The starting design was a nanobody modelled against an aminoglycoside phosphotransferase from Actinomycetes, with all three CDRs and a short stretch of framework resting on the target's helices and loops.

Target sequence: MGIIDWDFARPAPRLHDVAYALEYVAPFRDDAECLRWLRYPAPPDRRARVEDFRSACGLDSTVGLVDAVIARQQDNADLVRRLAEQGVEPQATWAADGLLSELGNRIDWSKSHRHLVE

Starting nanobody: QVQLQESGGGLVQAGGSLRLSCTYSGQLSGFEVLGWFRQAPGKERETVATILRLLGSTQYADAVKGRFTISRDNAKDTVYLEMNSLKPEDTAVYYCASGNVFELPENYENWGQGTQVTVSS

Computed backbone of the complex, before any changes:
């Protein structure tokens, strides 16, 4: 999907789309994963990255952004759970192999580490 | 965006083996699904095998179970398809593709150019 018509009218970013991007920008991921799997050179300074992101998006504040990320994480886990319950592949296999547990771990991380992002 | 490059296709006799490689690059989220897909002439593209980049969980099409193995080497940003006991029915263009765990395979948006595998009888 290409860039939508922002040269003529720049719509305010919807909170859902902002939360999607912010999850990966901050990121809302464990330091060990950032260093090992995402190839960060050092543990990320999430507050600085969130502030840079806020400014780049033209948002007045970061109020509600962390809650929006967590809500999106919950919605995504619920989607995978529903697909798995319906037997939809490949999600049913992945859920049985630990994907739902991993998604839950990410939600738990976000809830317990708000202080690193706020 | 993830970019994907396949290699390793070729001509092989029935009963033979072949290993496909796919290198990927771009922004990684940790929820990537990497997969091999194939399309024979006149047929719809079908899933062959998928692997979760970090968790390593795999899923295989019934037609290839026990003969094909998907694996990955996260240090080299590479996913592999080892194809054993090849049959003429496995002849197709094989594509590497990626998406995320929240998408169905028909909606993946990142695809390689494809590599031809031809299995002669």
């Amino acid at each position: 999907m290409g860039i939508i018509d922002w040269d003529f009218a720049r719509p305010a970013p919807r909170l859902h789309d902002v939360a999607y991007a912010l999850e990966y920008v901050a990121p809302f991921r464990d330091d060990a994963e950032c260093l090992r799997w995402l190839r960060y050179p050092a543990p990320p300074d999430r507050r600085a990255r969130v502030e840079d992101f806020r400014s780049a998006c033209g948002l007045d504040s970061t109020v509600g952004l962390v809650d929006a990320v967590i809500a999106r994480q919950q919605d995504n886990a619920d989607l995978v759970r529903r697909l798995a319950e319906q037997g939809v592949e490949p999600q049913a296999t992945w859920a049985a192999d630990g994907l739902l547990s991993e998604l839950g771990n990410r939600i738990d991380w976000s809830k317990s580490h708000r202080h690193l992002v706020e | 965006q993830v970019q994907l490059q396949e290699s390793g296709g070729g001509l092989v006799q029935a009963g033979g083996s072949l290993r496909l490689s796919c290198t990927y690059s771009g922004q990684l989220s940790g929820f990537e699904v990497l997969g091999w897909f194939r399309q024979a002439p006149g047929k719809e593209r079908e899933t062959v095998a998928t692997i979760l980049r970090l968790l390593g969980s795999t899923q295989y099409a019934d037609a290839v179970k026990g003969r094909f193995t998907i694996s990955r080497d996260n240090a080299k940003d590479t996913v592999y398809l080892e194809m054993n006991s090849l049959k003429p029915e496995d002849t197709a263009v094989y594509y590497c593709a990626s998406g995320n765990v929240f998408e169905l395979p028909e909606n993946y948006e990142n695809w390689g150019q494809g590599t031809q595998v031809t299995v002669s009888s």

Residues are numbered sequentially along each chain, not by an antibody scheme, and swaps always refer to the binder. Binder V33, L52 and V101 gathered around target W94, while binder F102 lay against target N76, V80 and L103. The backbone of CDR3 hydrogen-bonded to target Q91, and framework D77 paired with target R39. All structures and outcomes here were computed, and no binding was measured. Each step was applied to the incumbent, the best design up to that point.

L55V: no predicted change in binding. The leucine had rested on target L99 and E102, whereas the shorter valine made no lasting contact. That packing appeared dispensable, and the starting design remained the incumbent.

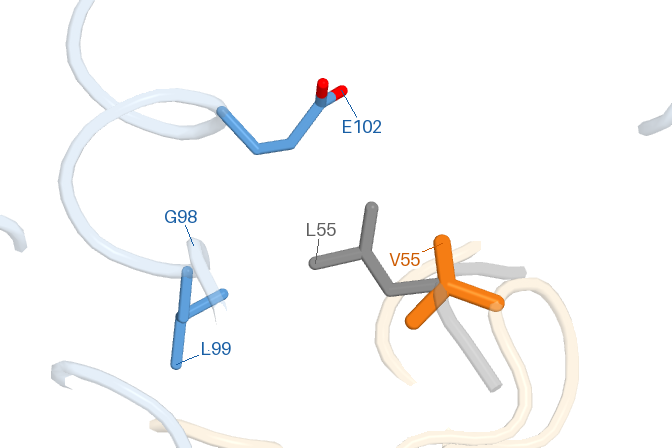
Binder L55V near target L99 and E102, with the old side chain gray, the new one orange and target residues blue. Dashes in these pictures mark polar contacts in a single prediction; the text counts only contacts that most of the models share.

Against the incumbent, L104M was predicted to leave binding about the same. Leucine had only grazed target V88, E89 and Q91, and methionine settled onto V88. The added contact brought no evident benefit, and the swap was not kept.

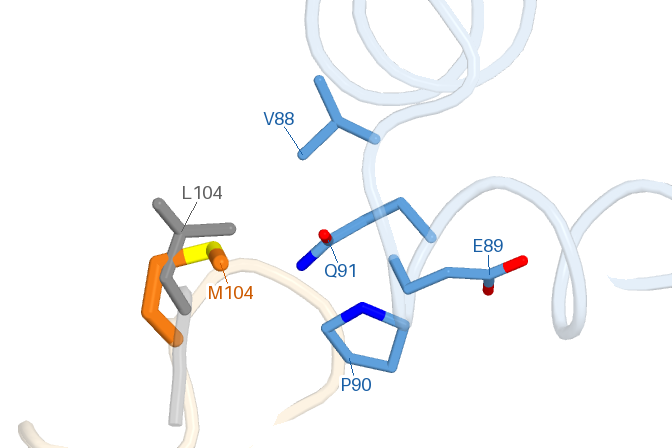
L104M near target V88, E89 and Q91.

The L104P variant was modelled to engage the target about as strongly as the incumbent did, and was also set aside. Proline made no steady contact. Hydrogen bonds to target R39 and Q91 were lost elsewhere, while binder F31 and L54 reached target E102, so gains and losses may have cancelled.

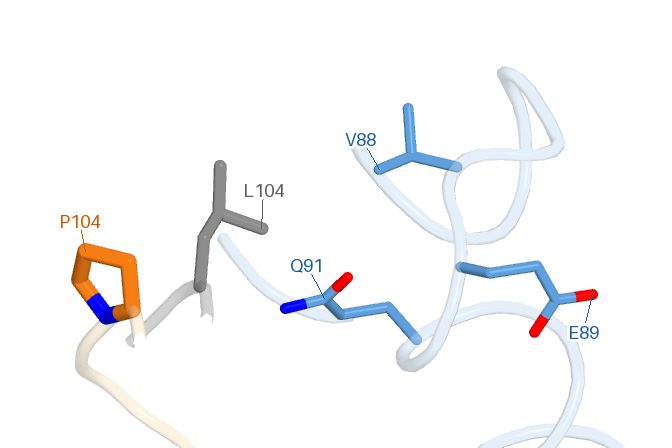
L104P near target V88, E89 and Q91.

L54R: a better binder by prediction, and the new incumbent. Leucine had packed on target W37 alone. Arginine kept that contact and formed salt bridges with target E33 and E102. Its long stem can lie on an aromatic ring while its charged tip reaches acids, which probably outweighed the nearby positive charge of target R106. Binder E32 also paired with R106, although binder F31 lost its packing.

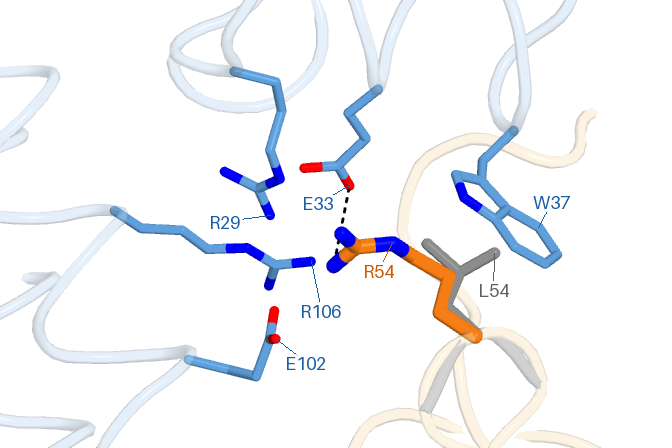
L54R among target E33, W37, E102 and R106.

Against the incumbent, L28V+R54Y+T58D+Q59G was predicted to give a far poorer binder, and was dropped. Tyrosine packed on target W37 and L38 but could not replace the arginine's salt bridges. Valine lost the contact with target R39, glycine gave up target E89, P90 and T93, and aspartate only brushed T93. With several patches weakened together, no single swap could be blamed.

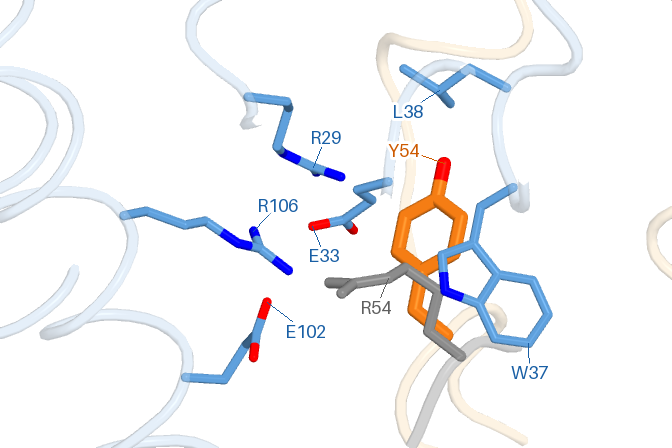
R54Y near target E33, W37, L38 and E102.

The S57L+N100S+V101P+E103Q variant was predicted to engage the target more strongly than the incumbent did, and replaced it. Serine 57 had hydrogen-bonded to target D97. Leucine instead spread over target W94, D97, G98 and L99, with a backbone hydrogen bond to W94. Binder P101 still packed on W94, both it and binder Q103 kept backbone bonds to target Q91, and binder S100 made no stable contact. Greater hydrophobic burial and a loop stiffened by proline were plausible causes, but neither was isolated.

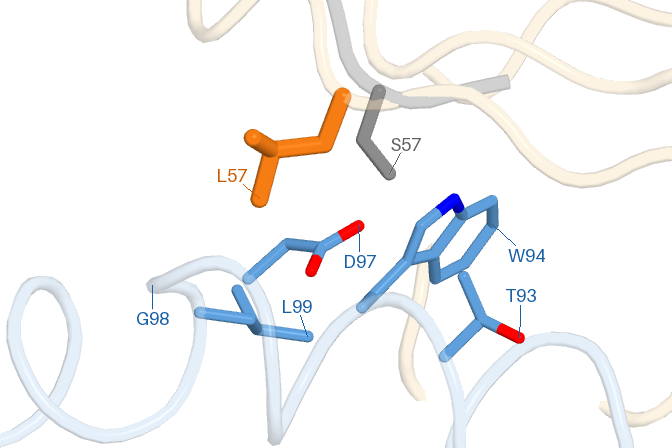
S57L beside target W94, D97, G98 and L99.

R54L+L57S+P101V+L104P: a much worse predicted binder, not retained. The three reversions removed the salt bridges to target E33 and E102, the leucine's cover over target W94, and one backbone bond to target Q91. Proline 104 also forfeited a contact that leucine now made with target L83, so its earlier neutrality may not have carried over.

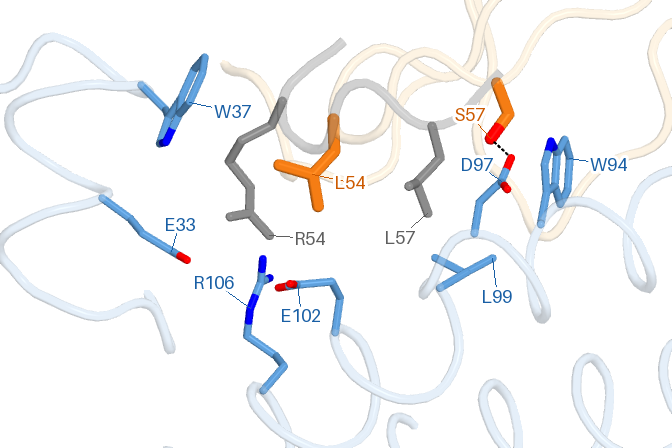
L57S and R54L near target E33, W94, D97 and E102.

Against the incumbent, V33A was predicted to leave a far poorer binder, and was rejected. Valine had packed on target W94, and with alanine the complex could not be placed reliably. The valine's two methyl groups probably helped to seat the tryptophan, though no dependable structure was available to confirm this.

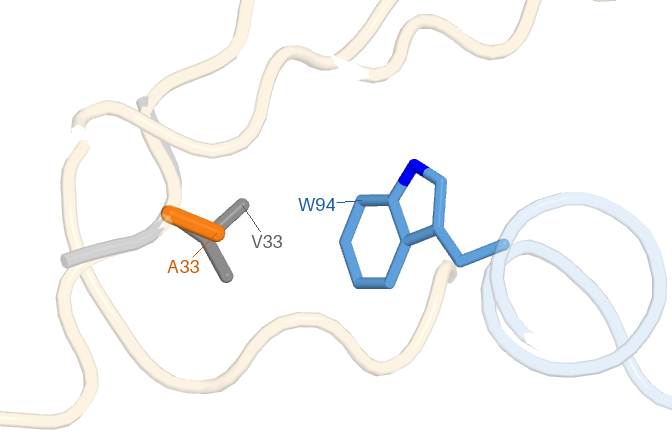
V33A beside target W94, with the variant laid onto the earlier design's pose.

The G30D+R54L+L57S+P101V variant engaged the target less strongly in the model than the incumbent did, and was discarded. Where glycine had made only glancing contact, aspartate formed salt bridges with target R29 and R106. These did not make up for the reversions, which again removed the arginine's salt bridges and the broad packing at binder position 57. The decline was smaller than when L104P accompanied the same reversions, which could reflect the aspartate, the retained leucine 104, or both.

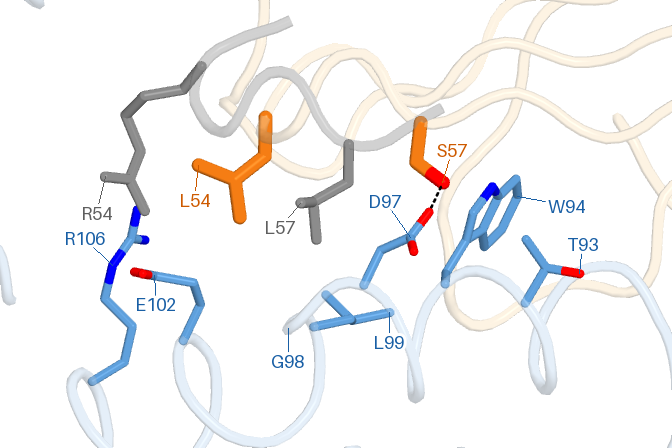
R54L and L57S near target W94, D97, L99 and E102.

L34M: a better predicted binder, carried forward as the incumbent. Neither side chain made steady contact with the target, so the effect was presumably indirect, perhaps through internal packing that repositioned CDR1. Binder L28 gained packing on target W37 and R39, and binder E32 hydrogen-bonded to W37. Binder L52 left target L99, and binder R53 lost a bond to the W37 backbone.

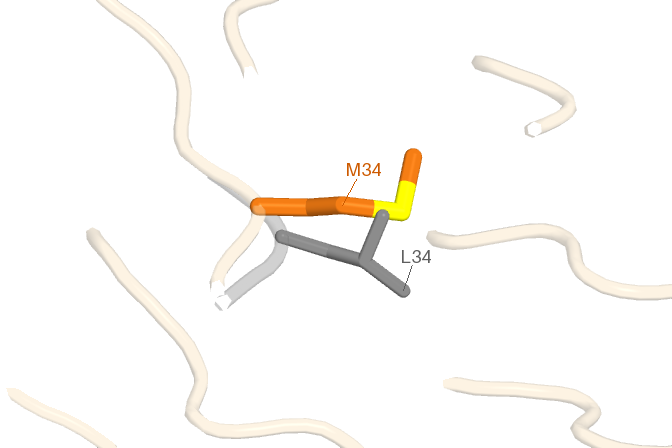
L34M, with no target residue close enough to be drawn.

Against the incumbent, L28A+F31L+E32D+L57Q was predicted to weaken binding, and was not adopted. All three CDR1 side chains became smaller. Alanine traded target W37 and R39 for L38, leucine lost the phenylalanine's hold on target L103 and R106, and aspartate lacked the glutamate's bond to W37. Polar glutamine bonded to the backbone of target D97 but left target W94 and L99. Any of these losses could have contributed.

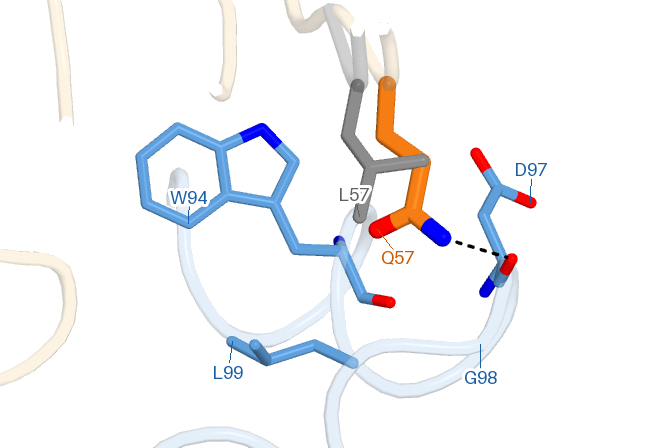
L57Q near target W94, D97, G98 and L99.

The T50L+L57Y+Q103T+L104M variant was modelled to bind less strongly than the incumbent, which stayed in place. Leucine 50 added packing on target P90, threonine kept the backbone bond to target Q91, and methionine moved from target L83 to V88. Tyrosine covered much the same surface as leucine 57, but its hydrogen bond went to the backbone of target D97 instead of W94. Binder L28, E32 and R53 all lost contacts with target W37, which may have outweighed the new packing.

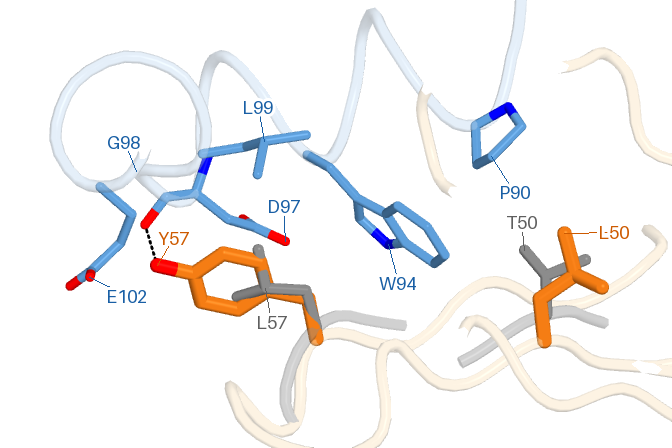
L57Y and T50L near target P90, W94, D97 and L99.

R53D: a worse binder by prediction, and not kept. Arginine had packed on target W37 despite sitting near the like charge of target R39. Aspartate removed that repulsion but made no lasting contact, and binder L28 and E32 also came away from W37. Covering the tryptophan appeared to matter more than relieving the charge conflict.

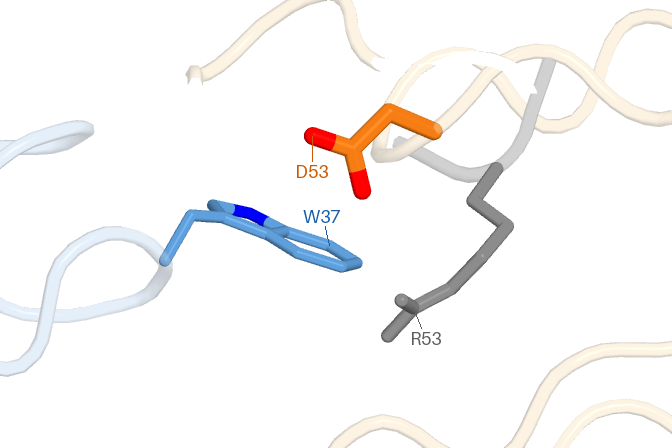
R53D beside target W37.

Against the incumbent, F102M was predicted to leave a much poorer binder, and was rejected. Phenylalanine had packed against target N76, V80 and L103, while the methionine variant yielded no trustworthy pose. The site probably needed a broad, rigid ring, for which a flexible hydrophobic chain was no substitute.

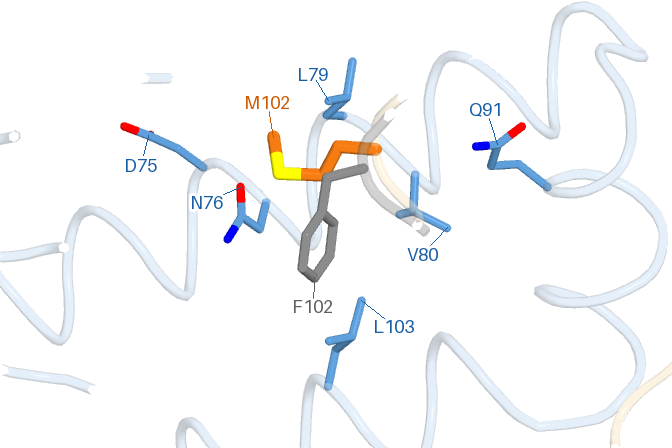
F102M near target N76, V80 and L103, with the variant laid onto the earlier design's pose.

The L28F+F31L+V33I+I51L variant was predicted to engage the target less strongly than the incumbent did, and was dropped. The bulkier phenylalanine 28 left target W37 and R39, and leucine 31 kept target R106 but lost L103. Isoleucine 33 still packed on target W94, while position 51 remained marginal. Poorer CDR1 packing was a possible cause, though the swaps were not separated.

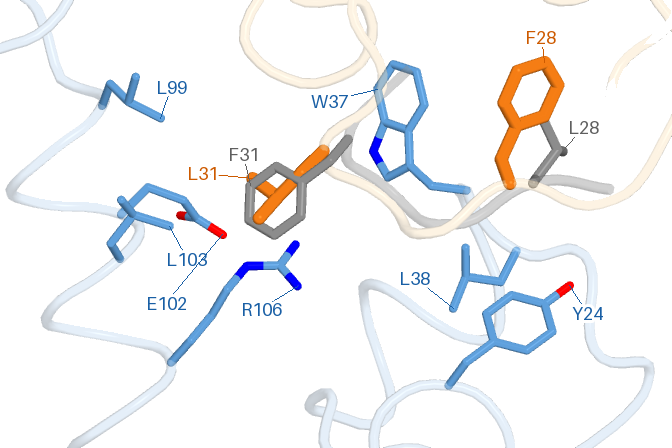
F31L and L28F near target Y24, W37, L103 and R106.

S29P+R54E+L57F+T58Q: a worse predicted binder, also dropped. Proline, which has no backbone NH, lost the serine's backbone bond to target R29 and most of its contact with target Y24. Glutamate 54 exchanged the salt bridges to target E33 and E102 for ones to R29 and R106. Phenylalanine preserved the contacts of leucine 57, but glutamine 58 lost a backbone bond to target W94. Binder L28 and E32 again left target W37, so the charge reversal could not be blamed alone.

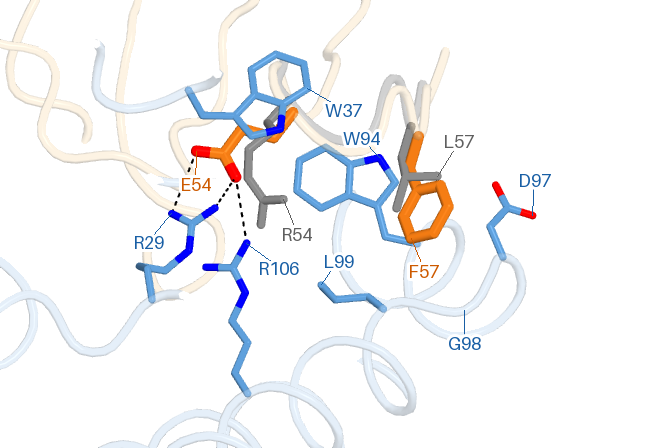
L57F and R54E near target R29, W37, W94 and R106.

The best design overall carried L34M+L54R+S57L+N100S+V101P+E103Q. It was predicted to bind far better than the starting design, with a confidently modelled interface.

Final nanobody: QVQLQESGGGLVQAGGSLRLSCTYSGQLSGFEVMGWFRQAPGKERETVATILRRLGLTQYADAVKGRFTISRDNAKDTVYLEMNSLKPEDTAVYYCASGSPFQLPENYENWGQGTQVTVSS

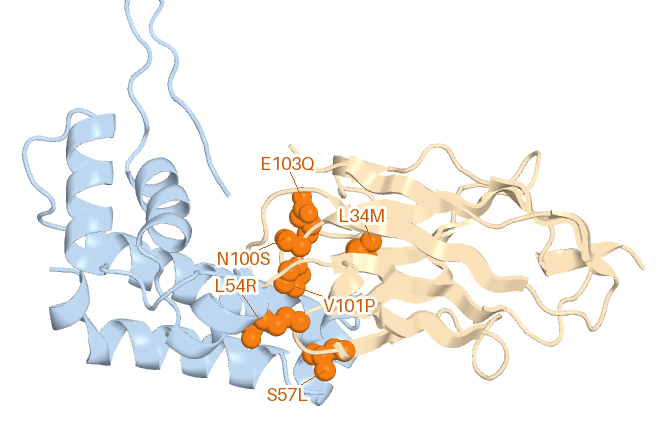
The final complex, with the target pale blue, the binder pale orange and the side chains that differ from the start as orange spheres.

The predictions favored a binder that enclosed both target tryptophans and filled the site formed by target N76, V80 and L103. That site called for phenylalanine at binder position 102. Target W94 favored a branched hydrophobic residue at binder 33, supported by leucine 57 and proline 101, although those two were introduced only as part of a group. Around target W37, the preferred binder residues were arginine 53, arginine 54 reaching target E33 and E102, and a CDR1 bearing L28, F31, E32 and, away from the interface, M34. Backbone bonds to target Q91 and the pairing of binder D77 with target R39 completed the interface, while binder positions 55 and 104 tolerated change in the starting design.

The predictions argued against alanine at binder 33, methionine at 102 and aspartate at 53. Combinations that removed arginine 54 or shortened the CDR1 side chains also fared worse, even when they formed new salt bridges or hydrogen bonds.